# Substitutions in a minibinder against an outer membrane lipoprotein-sorting protein

The starting design was a helical minibinder of 76 residues, modelled with its third helix lying across strands, loops and helical segments of the target, an outer membrane lipoprotein-sorting protein from Betaproteobacteria. All structures and outcomes here are computed predictions, with no experiment behind them.

Target sequence: MLNTLPSPPRRRFGARLAARLAGFASLAACAGALADELPLGEWIHEAEHILRGKTSAAVMSMKIKKASYEREYDLLVLTDDRSDSGKVLMRMLGPALWRGNATLKVGDRISFFDPRTSRITVMGSSMLGDNWMGSHFTNDDLMRETDLARHYRYELLASQPATDESGAAVTQYRIQLTPLPQAPVAWGKVVYRLNVAADRRVYPLKLEYFRRADDAQPARTLDYGDLRMLGERKVPARMTMTLTDQPGEFTRIEYRKLKFDSPFSADDFSERALR

Starting design: MSDKEKLKEILKIEKKLLDNFSEELFDKLIEVVQKLSPELRSALIQIFYRMEMQDDKKTRKKYIEEAIKKVEKLLK

Co-folded model of the target and the binder:
Amino acid sequence: MLNTLPSPPRRRFGARLAARLAGFASLAACAGALADELPLGEWIHEAEHILRGKTSAAVMSMKIKKASYEREYDLLVLTDDRSDSGKVLMRMLGPALWRGNATLKVGDRISFFDPRTSRITVMGSSMLGDNWMGSHFTNDDLMRETDLARHYRYELLASQPATDESGAAVTQYRIQLTPLPQAPVAWGKVVYRLNVAADRRVYPLKLEYFRRADDAQPARTLDYGDLRMLGERKVPARMTMTLTDQPGEFTRIEYRKLKFDSPFSADDFSERALR
Amino acid sequence: MSDKEKLKEILKIEKKLLDNFSEELFDKLIEVVQKLSPELRSALIQIFYRMEMQDDKKTRKKYIEEAIKKVEKLLK
């Protein structure tokens, strides 16, 4: 299973001003213009950031089921996205064998701490394709966690009325992402499913990653579920990654608690904080 | 206020949290922690968020007790 490409920097989201007309004198005409030109890039950006804020703190479980073994980890995850160089600190809370292992991401730099050796290892480009913590995610997925849309163009495939897990009326959109020319990405196509609620909040549902654009089925699938309130925000609290050629295997992340607006400083995302 | 004085204040707040956890009291704890020197802040900040993020009362109480011991050790 090969995951490649370094993550590009975040902060590529622009406002779609085509949806705003000067004067706004004809609400019907402005509404028609807005409906005809959907802000697909803004929706994908919002969906990718549904579990993020200016800062966040979370506790989650990660269950890994592979053919030969099954593991479950508990993680503390701290984030700070107030600068262009987004920061993430992940600390293993359990099981005991892995307790204290940590990953630090600052911008494009990923560092790993192993408490058994007290070593900090900076991830080189050759390591980005490796599985993150033995899971079905890669280190490259960490690098690009909020940057999917930067290297793709968007095309609406379908929309339909739907009802979300909470019973609320939504519109479900299926969006094709195709690499821009010369984009340094591993995927020939990504199909992104998301819901847009009446209040205009955007919720991710499913990503299907195709190695080649003409493949009949995706190489891997990320499914979102368990829509519920965490940290005063309605979020999909569960993510499940599956690989088409490894049936029965998965990595599942479940957010147990999420809090926004913690007053972190740069020192909280440093090599000192890794140890 | 010195780091030693801040650690003593942190210990007082931790003992109150052990008796009756509240988010308001936790936020007061973090206000003091964020003013510590980087060495002490880095030793403590993740421990405090680990305990705050725990929903199970028994486990959170255990983590608060561990945090108290950690601060007491730092005061020596």

Binder helix 3 ran from the target's Asp268 and Arg272, past a leucine-rich patch, to the strand residues Ala57 and Val59. Helix 2 rested against target Pro263, and acidic binder side chains paired with target Lys257 and Lys259. Each design below was made from the running best and compared with it.

## 1. R41S and I45Y

In binder helix 3, Arg41 formed a salt bridge with target Asp268 and hydrogen bonds to Ser265 and the Pro263 backbone, while Ile45 lay against Asp268. Predicted affinity fell, and no reliable binding mode emerged. Serine is probably too short to replace the arginine's bonds, although tyrosine's bulk may also have contributed.

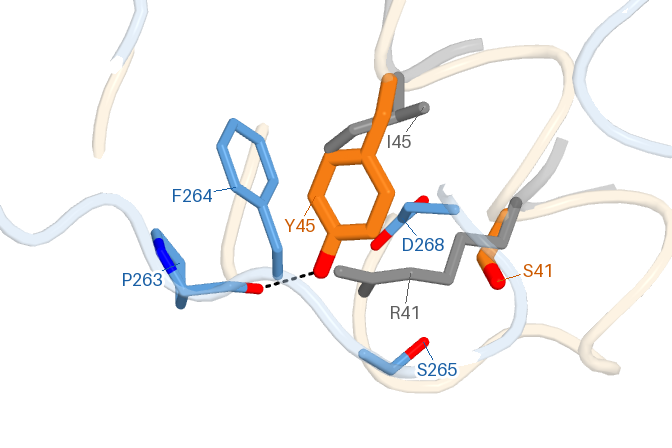
R41S and I45Y near target Pro263, Ser265 and Asp268, with old side chains gray, new ones orange and target residues blue. These views use one predicted model apiece and draw its polar contacts as dashes; some don't hold up in repeat predictions, and the text doesn't count them.

## 2. E23Q, D27S and Y49K

On helix 2, Glu23 paired with target Lys257 and Lys259, and Asp27 with Lys259. Tyr49, on helix 3, contacted Ala57 and Phe264 and hydrogen-bonded to Ser262. This design came out behind in the prediction, with its placement uncertain. Removing acids beside the lysines and putting a charge in a largely nonpolar site could each have been costly.

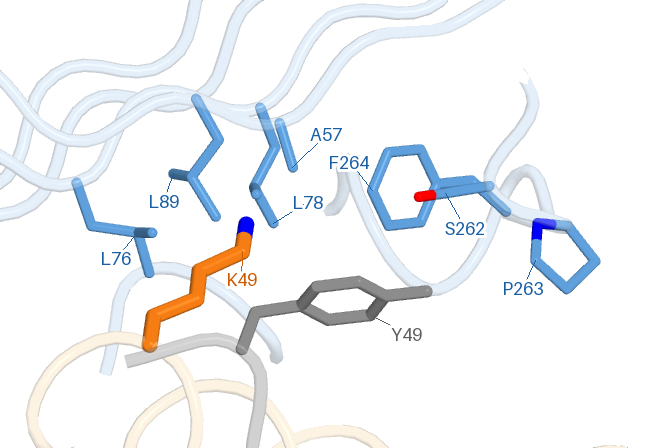
Y49K, overlaid on the earlier pose, among target Ala57, Leu78, Ser262 and Phe264.

## 3. F26N and Q46S

Binder Phe26 only grazed target Lys259, whereas Gln46 lay against Leu76 and Leu89 and hydrogen-bonded to Arg91 and the Ala273 backbone. The pair was predicted to destabilize the complex, whose arrangement became unclear. Serine probably could not span the glutamine's partners, and losing the phenylalanine may have loosened the binder's own packing.

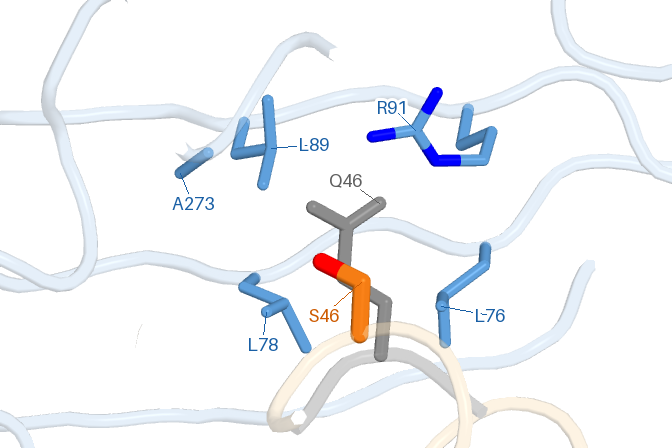
Q46S beside target Leu76, Leu89, Arg91 and Ala273.

## 4. P38M and E52Q

Pro38, in the loop before binder helix 3, touched target Asp267. Glu52 formed a salt bridge with Lys259 and a backbone hydrogen bond to Lys257. Computed binding went down, leaving no dependable model of the interface. Either the lost charge or the larger loop residue might explain this.

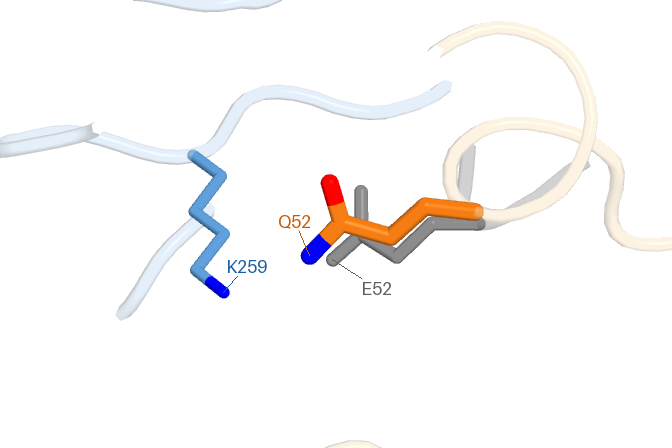
E52Q next to target Lys259.

## 5. Y49M

This substitution replaced the binder ring that contacted target Ala57, Ser262 and Phe264. Predicted affinity was essentially unchanged, and the starting design remained the running best. Met49 packed against Leu78 and Phe264 without the Ser262 hydrogen bond, and binder Asp27 lost its salt bridge to Lys259. Fresh nonpolar contact apparently offset these losses, suggesting that the tyrosine hydroxyl was dispensable.

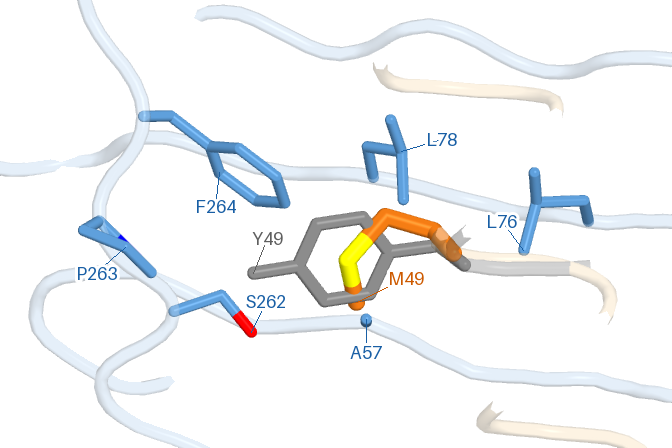
Y49M among target Ala57, Leu78, Ser262 and Phe264.

## 6. I45V, Y49R and R50N

Along binder helix 3, Ile45 touched target Asp268, Tyr49 sat by Ala57 and Phe264, and Arg50 lay against Leu93. Predicted affinity fell, and the binder could not be placed with confidence. Like lysine, arginine may have been too polar for position 49, though the other substitutions also reduced the surface available for packing.

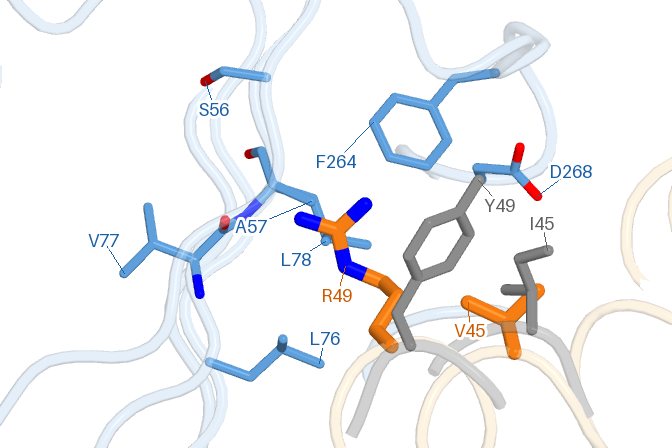
Y49R and I45V, overlaid on the earlier pose, near target Ala57, Leu78, Phe264 and Asp268.

## 7. E23D, I45M and D55Q

Binder Glu23 and the loop residue Asp55 both paired with target Lys257, Glu23 also reached Lys259, and Ile45 contacted Asp268. Together the substitutions were predicted to destabilize the complex, and its geometry was left in doubt. Shortening one acid and neutralizing another plausibly weakened attraction to the lysines, but the methionine's share was unknown.

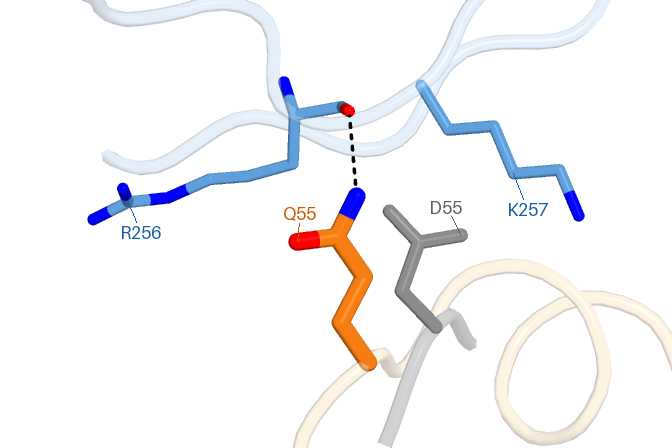
D55Q beside target Arg256 and Lys257.

## 8. P38G and D55E

Both positions lay in binder loops, Pro38 against target Asp267 and Asp55 in a salt bridge with Lys257. Computed binding went up, and this design became the running best. Gly38 only brushed Asp267 and Arg272, as Glu55 did Arg256 and Lys257. These faint contacts did not explain the gain, although glycine may have let the loop settle more comfortably.

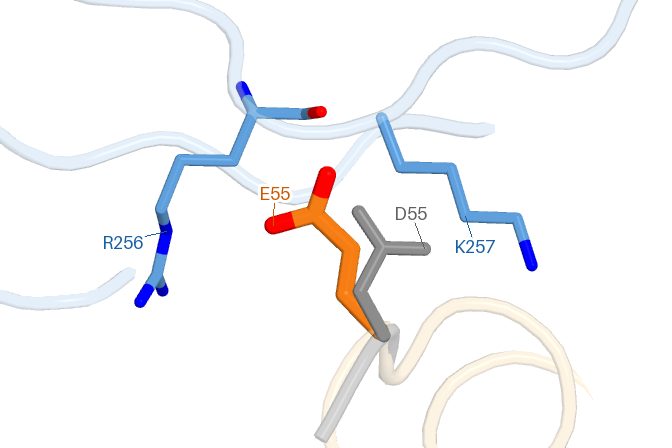
D55E beside target Arg256 and Lys257.

## 9. Q34R and Q46E

Binder Gln34 rested on target Pro263 from helix 2, while Gln46 touched Leu89 and hydrogen-bonded to Arg91 and the Ala273 backbone. Predicted affinity fell sharply, with no credible docked arrangement. Glutamate might pair with Arg91, but it cannot donate a hydrogen bond to a backbone carbonyl and is costly to bury near leucines. Arg34 may have added to the penalty.

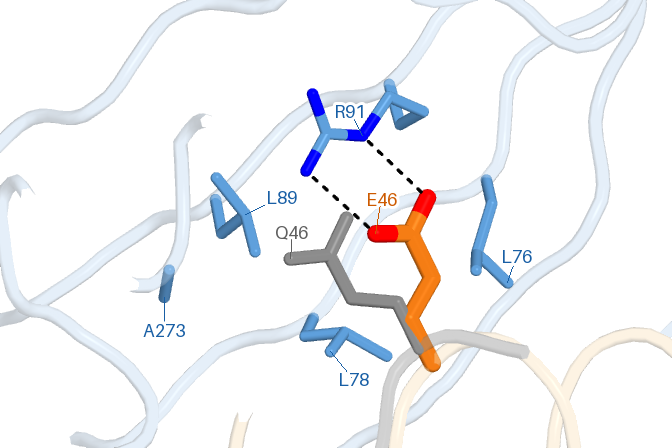
Q46E among target Leu76, Leu89, Arg91 and Ala273.

## 10. E31K and S37K

Neither Glu31 in binder helix 2 nor Ser37 in the following loop had a persistent target contact. The design came out ahead in the prediction, and both lysines were carried forward. Lys31 remained clear of the target and Lys37 grazed Asp267, which gained a hydrogen bond from the Gly38 backbone and contact with Arg41. Binder Ser42 lost contact with Arg272. Added positive charge may have drawn the loop toward target Asp267 and Asp268.

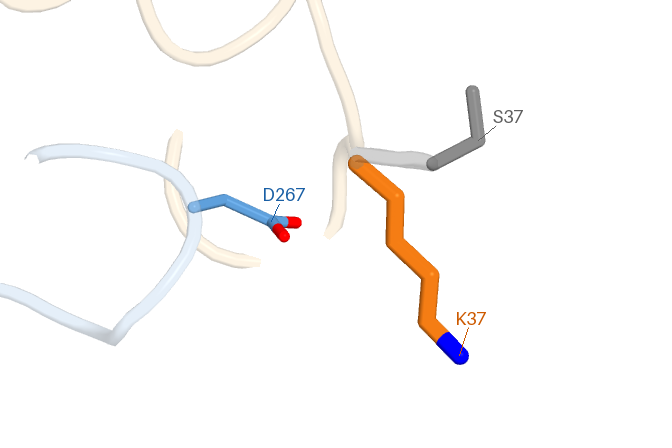
S37K near target Asp267.

## 11. Y49H and E55N

Binder Tyr49 still contacted target Ala57, Ser262 and Phe264, and Glu55 lightly touched Arg256 and Lys257. Computed binding went down steeply, and the pose became unreliable. A smaller, more polar ring probably suited the site less well than tyrosine or methionine, while asparagine removed an acid near basic residues.

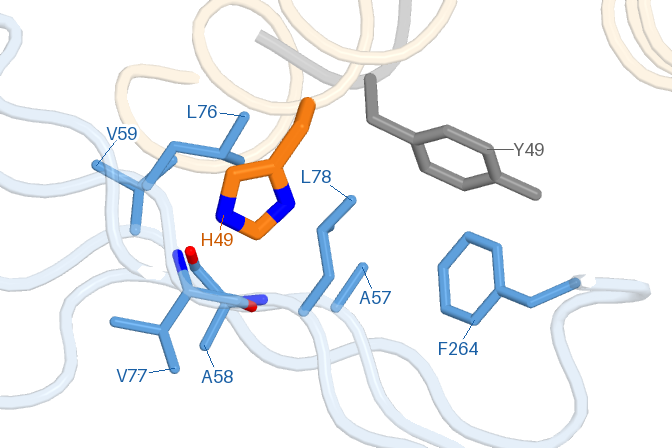
Y49H, overlaid on the earlier pose, near target Ala57, Val59, Leu78 and Phe264.

## 12. Q34E and R41E

Binder Gln34 lay on target Pro263, and Arg41 bonded to Pro263, Ser265 and Asp268 while touching Asp267. The substitutions were predicted to destabilize the complex severely, and no convincing interface was found. Reversing the charge at position 41 likely replaced attraction to the aspartates with repulsion, which Glu34 could have compounded.

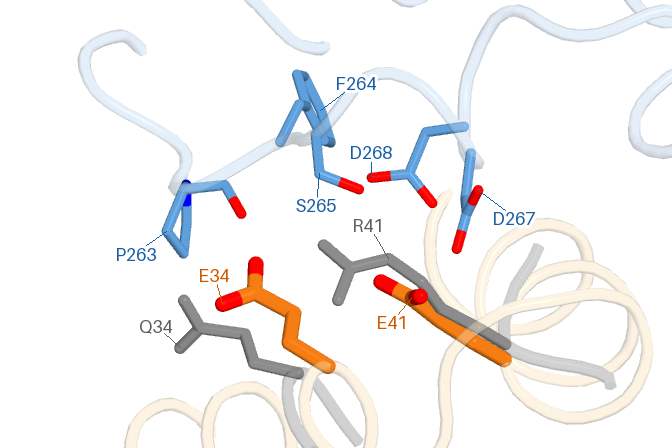
R41E and Q34E, overlaid on the earlier pose, near target Pro263, Ser265, Asp267 and Asp268.

## 13. M53L

Near the end of binder helix 3, Met53 contacted target Ala57, Ala58, Val59, Lys257 and Lys259. Predicted affinity rose markedly, making this the running best. Leu53 kept most of those neighbors but exchanged Lys259 for Leu258, and binder Tyr49 now reached Lys259. The branched, less flexible leucine probably fitted this strand surface more snugly, with less freedom to lose on binding.

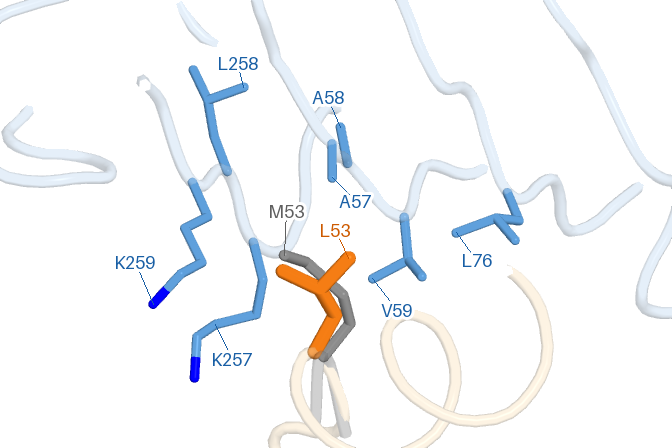
M53L against target Ala57, Ala58, Val59, Lys257, Leu258 and Lys259.

## 14. I30L and R50E

Ile30 on binder helix 2 packed against target Pro263, and Arg50 against Leu93. This design came out far behind in the prediction. Glu50 retained Leu93 and gained a salt bridge with Arg99, but Leu30 made no lasting target contact. The new ion pair evidently did not compensate for the lost packing, the cost of an acid beside leucine, or both.

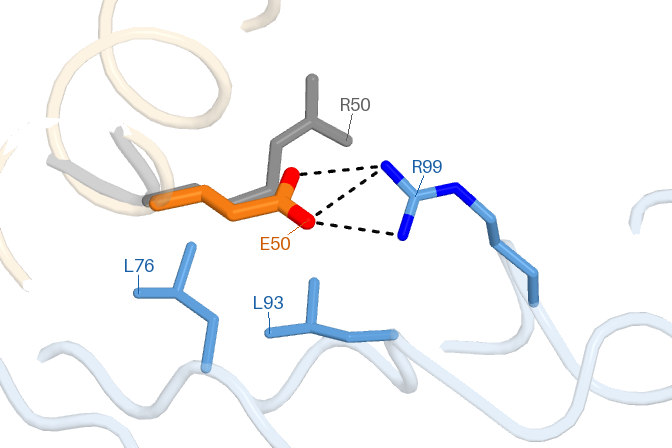
R50E near target Leu76, Leu93 and Arg99.

## 15. S42A, A43H and R50A

In binder helix 3, Ser42 touched target Ala273, Ala43 had no regular partner, and Arg50 lay against Leu93. The combination was predicted to stabilize the complex and became the running best. Ala42 stayed on Ala273, while His43 hydrogen-bonded to the Arg272 backbone and contacted Ala273 and Arg275. Ala50 met both Leu76 and Leu93. Binder Arg41 lost contact with Asp267, as did Tyr49 with Lys259. The histidine's reach and the small, helix-favoring alanines could all have helped.

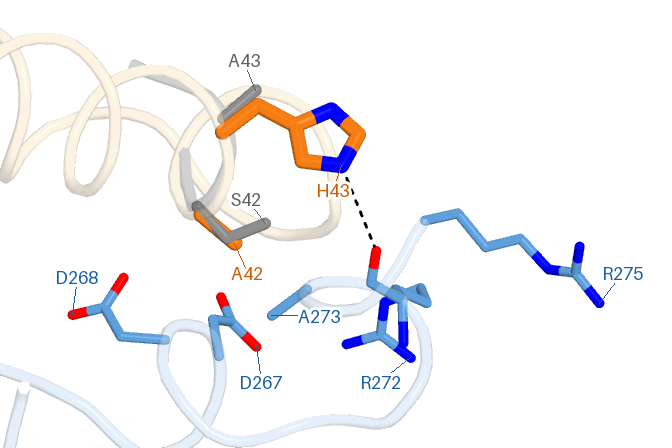
S42A and A43H near target Arg272, Ala273 and Arg275.

## 16. G38H

Binder Gly38 hydrogen-bonded through its backbone to target Asp267. With histidine there, computed binding went down. His38 packed against Asp267 and Arg272, but the backbone bond disappeared. Binder Arg41 lost its packing on Asp268 and its hydrogen bond to Pro263, whose backbone bonded to Gln34 instead. A bulky side chain seemed to disturb the loop's close approach.

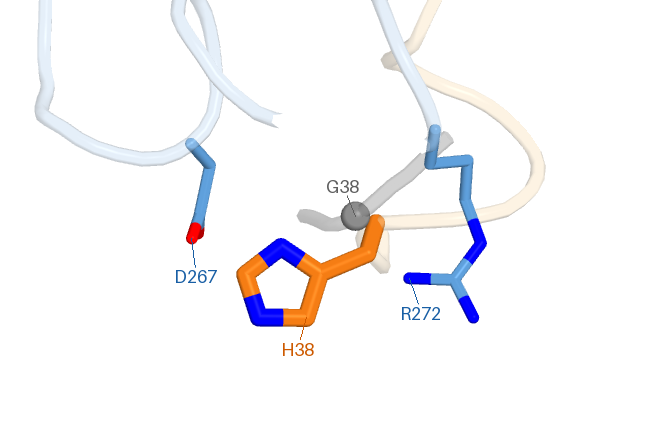
G38H beside target Asp267 and Arg272.

## 17. R41L and A42T

Binder Arg41 bonded to target Pro263, Ser265 and Asp268, and Ala42 sat on Ala273. Predicted affinity fell. Leu41 merely skimmed Ser265, Asp267 and Asp268, while Thr42 contacted Asp267 and Ala273. Binder Gln34 gained a bond to Pro263, but Gly38 and His43 lost their hydrogen bonds. Leucine could not reproduce the arginine's polar network, and threonine may have shifted the start of the helix.

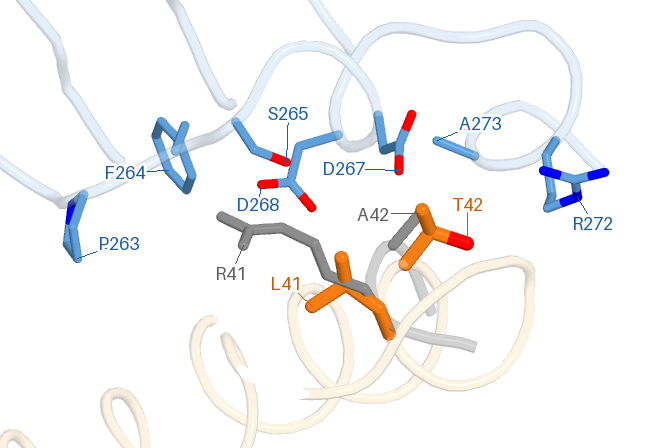
R41L and A42T near target Pro263, Ser265, Asp267, Asp268 and Ala273.

## The final design and what the target favors

Design 15 was the best overall, carrying E31K, S37K, P38G, S42A, A43H, R50A, M53L and D55E. It came out far ahead of the start in the prediction, with a confidently modelled interface.

Final design: MSDKEKLKEILKIEKKLLDNFSEELFDKLIKVVQKLKGELRAHLIQIFYAMELQEDKKTRKKYIEEAIKKVEKLLK

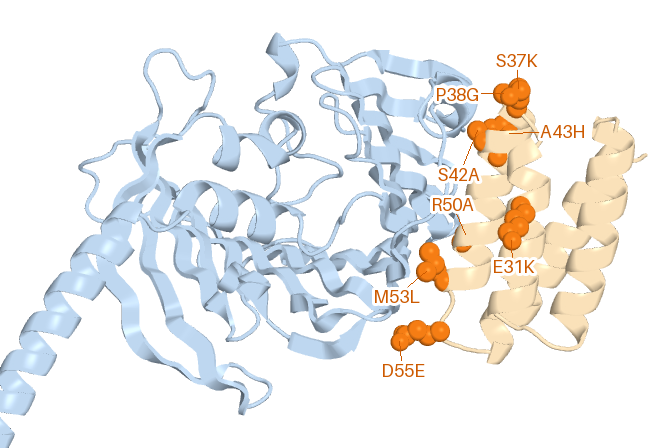
The whole final complex, with the target pale blue, the binder pale orange and side chains that differ from the start as orange spheres.

The predictions favored a binder whose third helix carried most of the interface. The clearest single gain came from leucine at binder position 53, against target Ala57 to Val59. Position 49 accepted tyrosine or methionine beside Phe264, and position 38 did better with glycine than histidine beside Asp267.

Other preferences were inferred from combined substitutions and were less certain. On the binder, they included Arg41 facing target Asp268, neutral Gln46 bridging Arg91 and Ala273, His43 reaching the Arg272 backbone, alanines at 42 and 50, and isoleucines at 30 and 45. Charge was best matched locally, with binder acids at 23, 27, 52 and 55 toward target Lys257 and Lys259, and lysines around the end of helix 2, near Asp267. The predictions argued against charged or strongly polar residues at 49, bulk at 38, acids at 41 or 46, and stripping negative charge from opposite the target's lysines.